# A minibinder for a SKP1-like protein

A tyrosine marks one end of a largely helical binding site on the target, a SKP1-like protein from Solanaceae. The binder is an 82-residue miniprotein. Every structure and outcome here is computed, and none has been checked by experiment.

Target sequence: MLILQSSDKNEFEIEQSIVIQPGTIKNMVEDDFTFIPLSNIDIETLIKIIEYMKKHAEKTDSKEEDIKEFNKDFVKKTLNELFVLVLAANYLHINSLMKLLCQSIADRVNDKTPEAIRNIFNITYDFTPEKGKDY

Starting binder: SENERPLRVFNPDLKNMLEAFVKVAKKLDPILDDEKIRKQMKEIMRRMYKFFGKETLEELKKMLKEKGADENVKLVEEVMSE

Modelled complex:
């Protein structure tokens, strides 16, 4: 079992088999580290990365179709969230996640007018301090 | 990239990530006068600095200049001067 610590000091206990794919974490595990501080990755980003890694570590015969559907749902995020995730995935050397995120970002903007892109960006920026809002 | 030094900066996956970012930055460049978009792009660049260091932002600036994304070049320069 490993402990991953986010930049805001939240800790997650996770099985090594789930996190052995990321090159950065794999190298630390090979050096016998069991506590892995991720000083550049906040809790909200880390949770999403853990969800991705858990799903992709599952062993099932229908895994390819399940992964396809998971990936489609996983990228239903704001453009800003996708950028934050791709930076973290690159830092952690999770190549499959980085490729998925970069493709999704490109798909979001390839055939869109500047006004459509403005709307996509602005939907996610509106995290005002209003309680109970979901933007 | 060229004669870049640190292993983290010279990572080919880092270059691919920068290229993905530059594609989006180029499309957003004409609308960077929107203050909210500008703030979010700048925050992503700050995170990029935090993850990968100043040399990565120098490479990003170079790539943005090559694509004519002049408003994003100004944003990178602002982040680098903080």
């Amino acid at each position: 079992m490993l402990i991953l610590q986010s930049s805001d000091k939240n800790e997650f206990e996770i099985e090594q088999s789930i996190v052995i794919q990321p090159g950065t974490i794999k190298n630390m595990v090979e050096d016998d580290f069991t506590f892995i501080p991720l000083s550049n990755i906040d809790i909200e980003t880390l949770i999403k990365i853990i969800e991705y890694m858990k799903k992709h570590a599952e062993k099932t015969d229908s895994k390819e179709e399940d992964i396809k559907e998971f990936n489609k749902d996983f990228v239903k995020k704001t453009l800003n969230e996708l950028f934050v995730l791709v930076l973290a995935a690159n830092y952690l050397h999770i190549n499959s996640l980085m490729k998925l995120l970069c493709q999704s970002i490109a798909d979001r903007v390839n055939d869109k007018t500047p006004e459509a892109i403005r709307n996509i960006f602005n939907i996610t920026y509106d995290f005002t301090p209003e309680k109970g809002k979901d933007y | 990239s060229e004669n870049e030094r640190p292993l983290r900066v010279f990572n080919p996956d880092l270059k691919n990530m920068l290229e993905a970012f530059v594609k989006v930055a180029k499309k957003l460049d004409p609308i960077l006068d929107d203050e909210k978009i500008r703030k979010q792009m700048k925050e992503i660049m700050r995170r990029m600095y935090k993850f990968f260091g100043k040399e990565t932002l120098e490479e990003l600036k170079k790539m943005l200049k090559e694509k004519g994304a002049d408003e994003n070049v100004k944003l990178v320069e602002e982040v680098m001067s903080e």

The tyrosine is Tyr91. From there the target's site runs past Asn90, Leu87 and Phe83 to Val109, Arg118 and Phe121. The binder covers it mainly with its first two helices and adjoining loops. Each trial makes substitutions in the running best, initially the starting binder.

## Around the target's Tyr91 and Leu87

Q: In trial 1, would the F51L/M80I variant bind less well than the running best?

A: No, it is predicted to bind about as well, and is not kept. The binder's Phe51, in helix 2, rests against target Asn40, Ile41, Leu87, Ala88 and Tyr91. Leucine lets go of Ile41 and Ala88 but retains the others, suggesting that an aromatic ring is dispensable. Position 80, in helix 4, has no lasting target contact with either side chain.

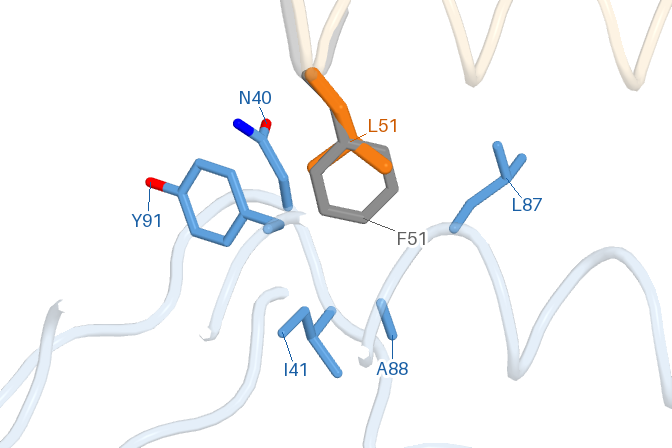
F51L beside target Asn40, Ile41, Leu87, Ala88 and Tyr91, with the old side chain gray, the new one orange and target residues blue. These views use one predicted model apiece and draw its polar contacts as dashes; a bond that most other predictions lack is treated as absent in the text.

Q: In trial 2, is M48L bad news for binding?

A: Yes, predicted binding suffers. The binder's Met48, in helix 2, leans on target Leu87, and with leucine the complex cannot be placed reliably. Both are hydrophobic, so the branched shape may be the difficulty.

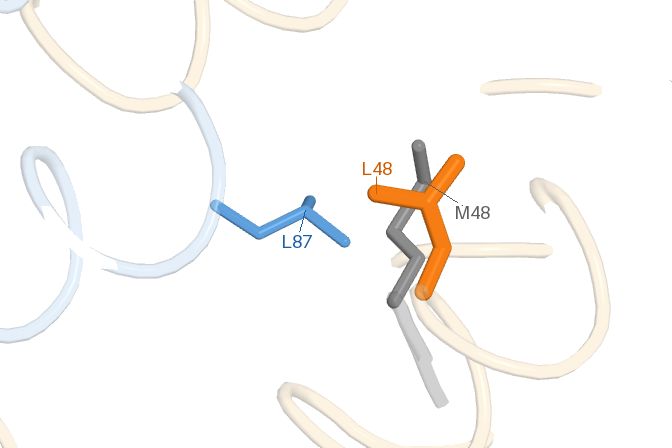
M48L next to target Leu87.

Q: In trial 3, is the binder expected to bind better with K27H/F51L?

A: No, worse, and no dependable binding arrangement emerges. The binder's Lys27, in helix 1, hydrogen-bonds to the backbone of target Val109 and Asn110 and lies against Val109 and Ile117. Histidine lacks that reach. Since F51L was tolerated in trial 1, suspicion falls on K27H, though it is not tested alone.

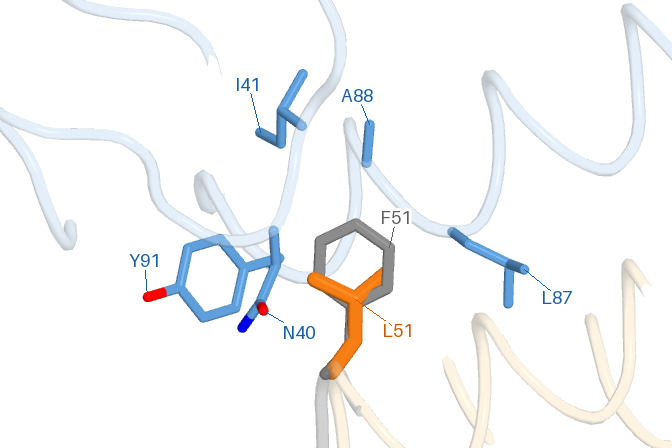
F51L among target Asn40, Ile41, Leu87, Ala88 and Tyr91.

Q: In trial 4, does M48V weaken the interaction?

A: Yes, the modelled interaction weakens, and the binder's placement is again uncertain. Valine is shorter than methionine and, like leucine, branched. Both results suggest that a long, flexible chain best meets target Leu87 from here.

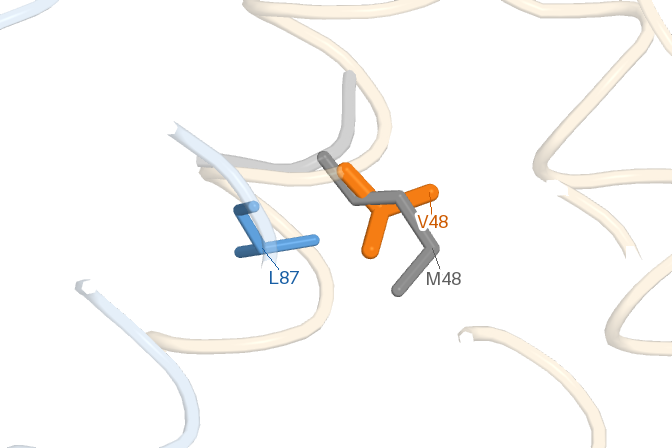
M48V next to target Leu87.

## From the target's Arg118 and Phe121 back to Tyr91

Q: In trial 5, would the I37W variant bind less well than the running best?

A: Yes, it is predicted to bind less well. The binder's Ile37, in helix 2, sits against target Arg118. Tryptophan can stack on arginine, but this variant has no well-defined position on the target, perhaps because the ring is too bulky.

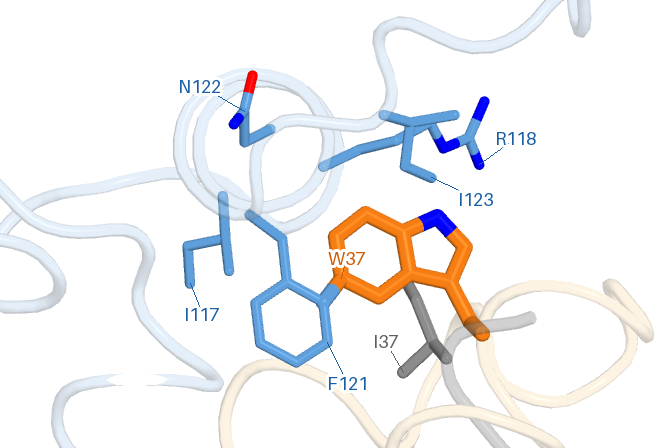
I37W near target Ile117, Arg118, Phe121, Asn122 and Ile123.

Q: In trial 6, is L28V/K36L bad news for binding?

A: No, the prediction is neutral, and the running best stands. In the binder's helix 1, shortening Leu28 to valine keeps target Ile117 but gives up Phe121. In helix 2, Leu36 meets target Asn122 where the lysine met Tyr125. Either both substitutions matter little or they offset each other.

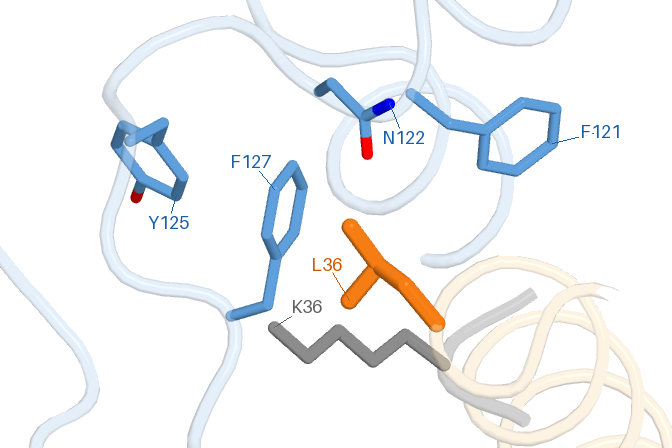
K36L near target Phe121, Asn122, Tyr125 and Phe127.

Q: In trial 7, is the binder expected to bind better with F51M?

A: Yes, better, and F51M is carried forward. Methionine keeps target Asn40, Leu87, Ala88 and Tyr91 while losing Ile41. With no new partner to explain the gain, one inference is that a flexible hydrophobic chain settles among these residues more comfortably than a rigid ring.

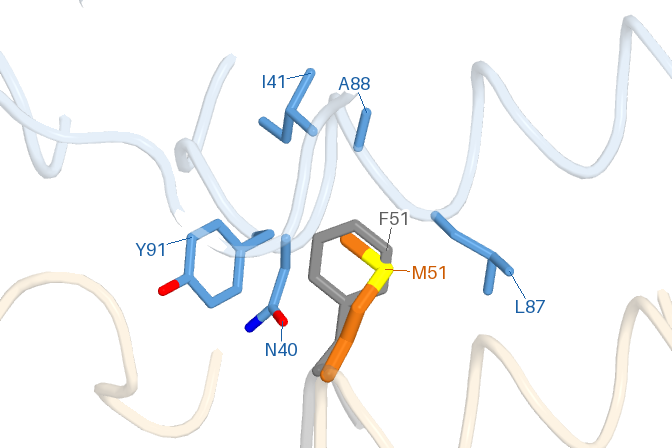
F51M among target Asn40, Ile41, Leu87, Ala88 and Tyr91.

Q: In trial 8, does I37F weaken the interaction?

A: Yes, it is predicted to. Phenylalanine keeps target Arg118 and adds Phe121, while the binder's Arg47 picks up target Leu87. The added contacts do not explain the decline, but together with trial 5 the result suggests that aromatic bulk fits position 37 poorly.

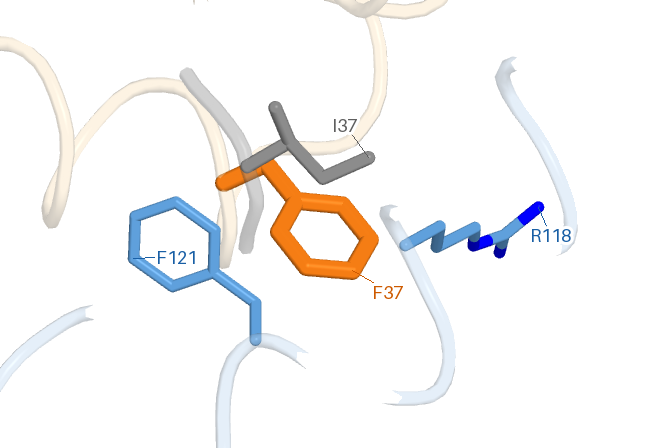
I37F beside target Arg118 and Phe121.

Q: In trial 9, would the Q40L/R47N variant bind less well than the running best?

A: Yes, less well in the prediction, and the binder sits differently. In its helix 2, Gln40 touched target Phe121 and Arg47 touched Val84. Now Leu40 meets target Phe83 and Leu87, and Asn47 meets Tyr91. The new hydrophobic contacts apparently fail to repay the move, and neither substitution can be blamed alone.

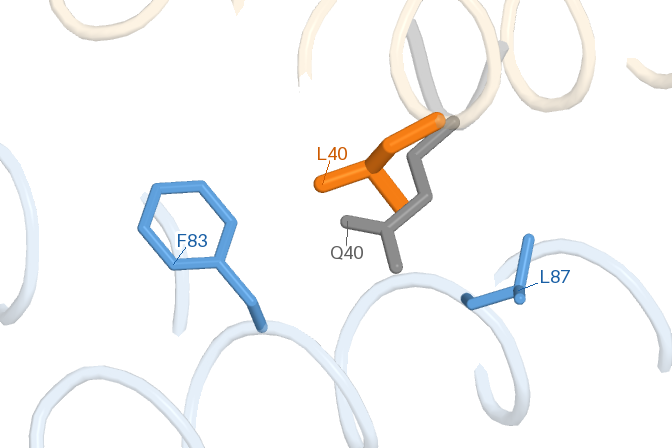
Q40L with target Phe83 and Leu87, the old binder laid onto the new pose.

Q: In trial 10, is M51R bad news for binding?

A: Yes, predicted binding suffers badly, and no trustworthy complex remains. The binder's Met51 nestles among target Asn40, Leu87, Ala88 and Tyr91. Arginine is also long and flexible, but its charge probably suits this mostly nonpolar patch poorly.

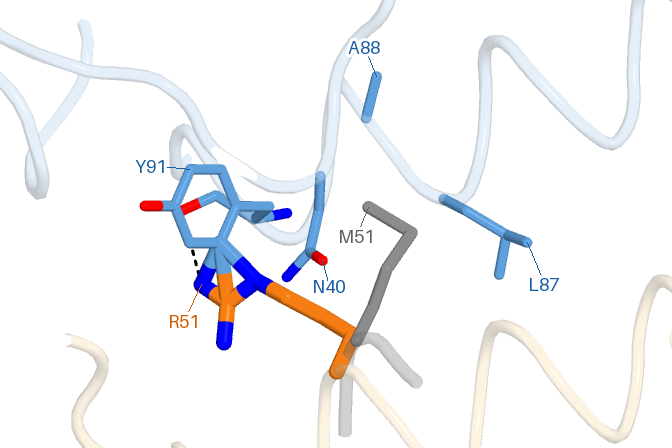
M51R among target Asn40, Leu87, Ala88 and Tyr91.

## The binder's N-terminal loop and helix 1

Q: In trial 11, is the binder expected to bind better with R8V?

A: No, about the same, so it is not kept. The binder's Arg8, in the loop, only grazes target Tyr91, and valine makes no lasting contact. The binder's Asp34 gains packing against target Arg118, without evident benefit. Position 8 looks peripheral.

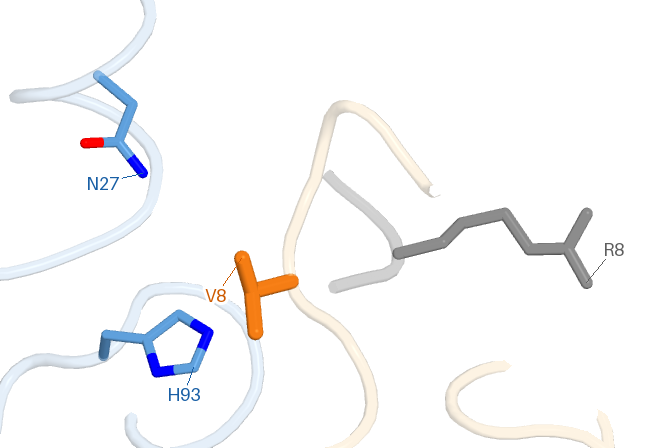
R8V near target Asn27 and His93, the old binder laid onto the new pose.

Q: In trial 12, does L7I weaken the interaction?

A: No, the computed interaction is essentially unaffected, and the running best stays. The binder's Leu7 lies against target Met28 and Tyr91, whereas isoleucine merely brushes His93. These loop contacts seem to contribute little.

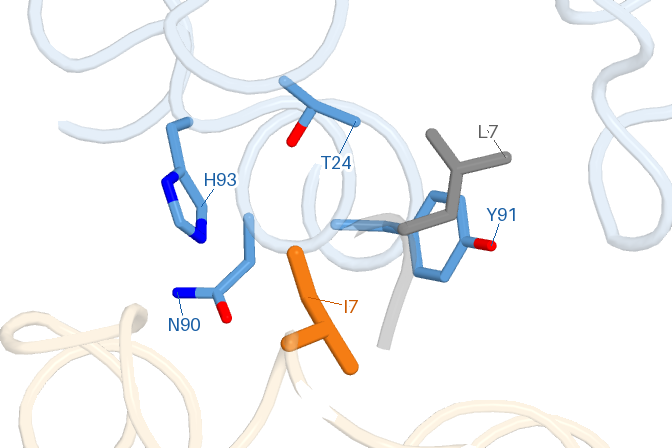
L7I near target Thr24, Asn90, Tyr91 and His93, the old binder laid onto the new pose.

Q: In trial 13, would the S1V/K27W variant bind less well than the running best?

A: Yes, it is predicted to bind far less well, with no reliable placement. The binder's Ser1 has no stable target contact, making K27W the likelier cause, though it is not isolated. Like histidine, tryptophan lacks the slender chain and charged tip with which lysine reaches the backbone of target Val109 and Asn110.

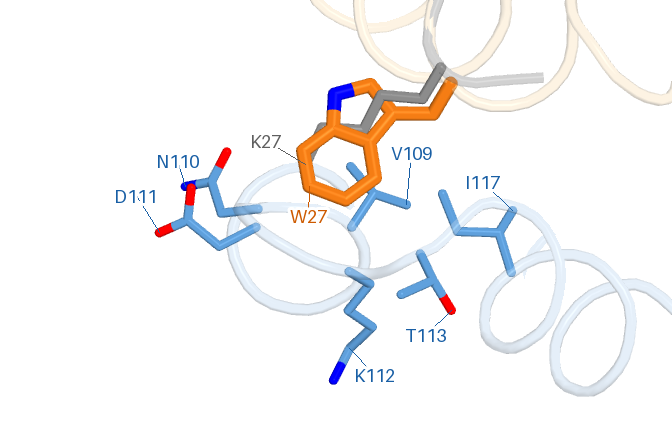
K27W near target Val109, Asn110, Asp111, Lys112, Thr113 and Ile117.

Q: In trial 14, is L28F bad news for binding?

A: Yes, predicted binding falls. Phenylalanine keeps target Ile117 and Phe121 and adds Leu79 and Val109. The binder's Val24, Pro30 and Ile31 also gain target Ile105, Pro114 and Ile117 respectively, but its Ala20 loses Cys102. The ring may nudge helix 1 out of its preferred seat, which the smaller valine of trial 6 would not do.

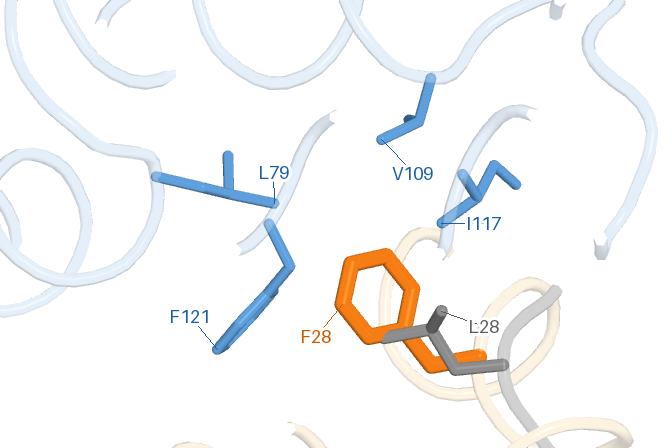
L28F among target Leu79, Val109, Ile117 and Phe121.

## Around the target's Asn90 and Leu87

Q: In trial 15, is the binder expected to bind better with L14S?

A: Yes, better, and L14S joins F51M in the running best. The binder's Leu14, in helix 1, hardly reaches target Asn90, whereas serine hydrogen-bonds to it. The binder's Ala20, Val24 and Arg47 also gain target Ile105, Leu79 and Leu87 respectively. A small hydroxyl side chain plausibly suits the asparagine's amide and lets the helix settle closer.

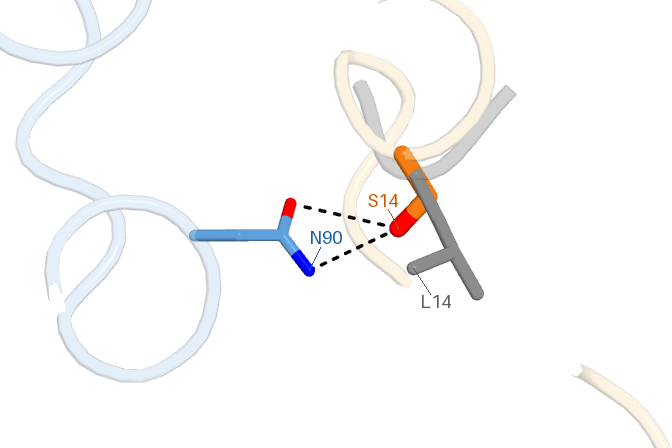
L14S beside target Asn90.

Q: In trial 16, does M17W weaken the interaction?

A: Yes, it greatly weakens the modelled interaction. The binder's Met17, in helix 1, fits against target Val86, Leu87 and Asn90. Tryptophan keeps these, adds Met98 and hydrogen-bonds to Asn90. However, the binder's Asn11 loses its packing on Asn90 and its hydrogen bonds to that residue, backbone included. The large ring seems to displace a more valuable polar network.

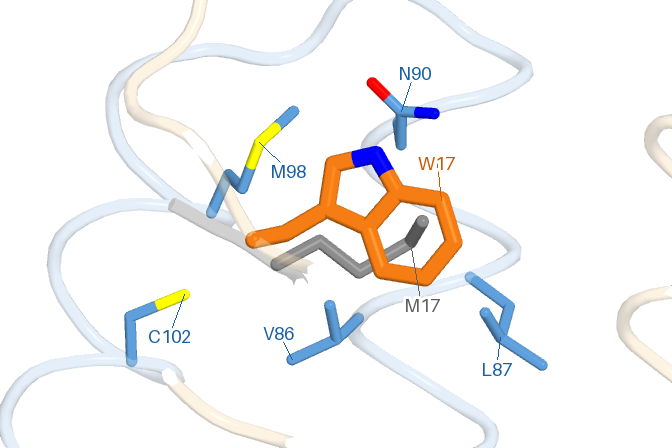
M17W among target Val86, Leu87, Asn90, Met98 and Cys102.

Q: In trial 17, would the M51I variant bind less well than the running best?

A: Yes, it is predicted to bind less well. Isoleucine touches target Asn40, Leu87 and Tyr91, just as methionine now does, and the binder's Leu28 gains target Phe121. The contacts leave the loss unexplained, though branching close to the backbone may make the fit stiffer.

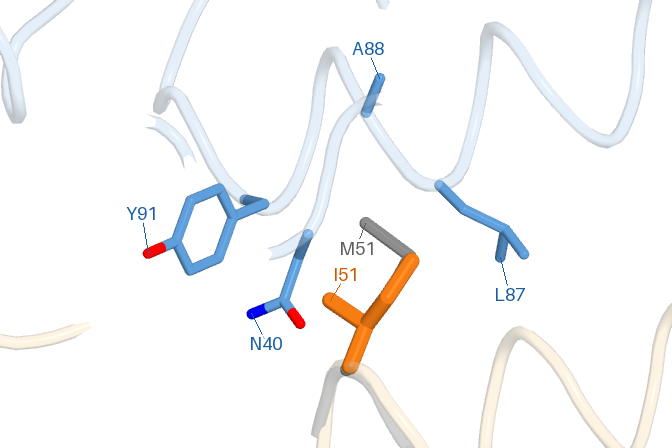
M51I among target Asn40, Leu87, Ala88 and Tyr91.

Q: In trial 18, is M17I bad news for binding?

A: Yes, predicted binding drops sharply. Isoleucine keeps target Val86 and Asn90 but trades Leu87 for Met98. The binder's Asp13 and Ser14 lose their hydrogen bonds to target Asn95 and Asn90 respectively, and its Ala20 leaves Cys102. As with tryptophan, a different shape here appears to unsettle the polar contacts nearby.

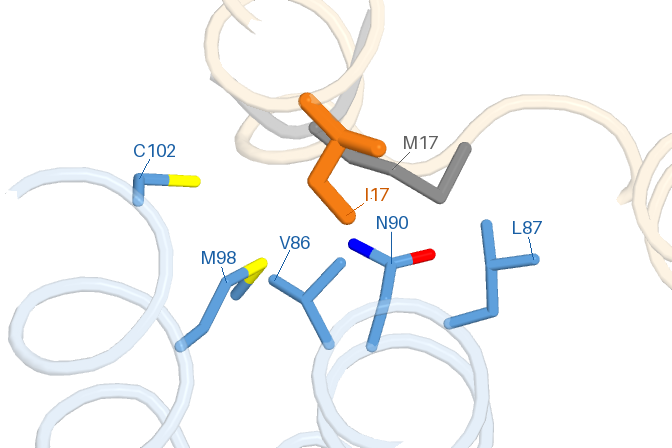
M17I among target Val86, Leu87, Asn90, Met98 and Cys102.

## Near the target's Cys102 and Pro114

Q: In trial 19, is the binder expected to bind better with N16M/I31L?

A: Yes, better, and both are carried forward. The binder's Asn16, in helix 1, only skims target Cys102, while methionine spreads across Met98, Lys99 and Cys102. In the following loop, Leu31 keeps target Pro114 and adds Arg118. The added nonpolar packing probably outweighs the binder's Asp13 losing its hydrogen bond to target Asn95 and its contact with Met98. Neither substitution can be credited alone.

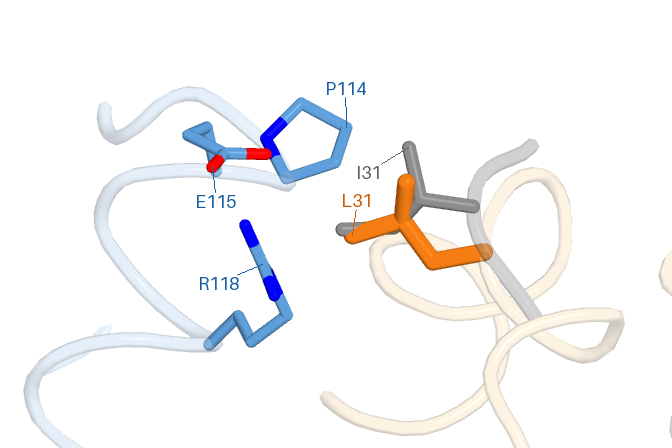
I31L near target Pro114, Glu115 and Arg118.

## The whole interface

The best design overall carries L14S/N16M/I31L/F51M. It is predicted to bind far better than the starting binder, with a confidently modelled interface.

Final binder: SENERPLRVFNPDSKMMLEAFVKVAKKLDPLLDDEKIRKQMKEIMRRMYKMFGKETLEELKKMLKEKGADENVKLVEEVMSE

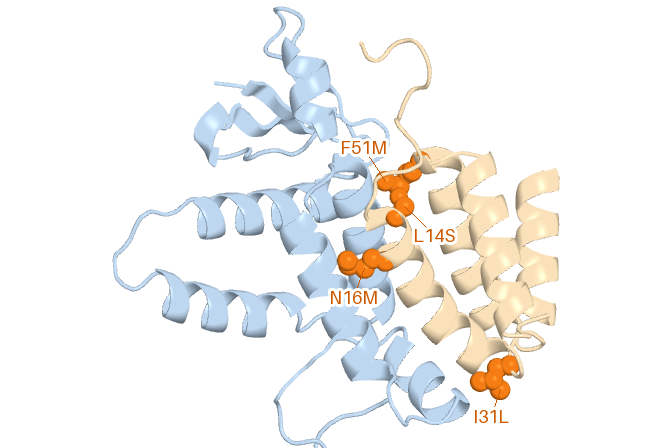
The final complex, with the target pale blue, the binder pale orange and side chains that differ from the start shown as orange spheres.

The predictions favor flexible, unbranched hydrophobic side chains around the target's Leu87 and Tyr91, with methionine at binder positions 17, 48 and 51. The binder's Phe21, Val24, Ile44 and Phe52, never varied, complete the packing from target Phe83 to Tyr91. Target Asn90 is best served by small polar partners, the binder's Asn11 and Ser14, and the backbone around target Val109 appears to want the binder's Lys27.

Toward target Ile117, Arg118 and Phe121, the predictions favor moderate aliphatic side chains at binder positions 28 and 37, alongside the salt bridge from binder Asp34 to target Arg118. Binder Met16 and Leu31 are favored as a pair, while positions 7 and 8 seem tolerant. They disfavor aromatic rings at 17, 28, 37 and probably 27, the branched replacements tried at 17 and 48, and arginine or isoleucine at 51. Extra contacts are a poor guide, especially when they cost the hydrogen bonds to target Asn90.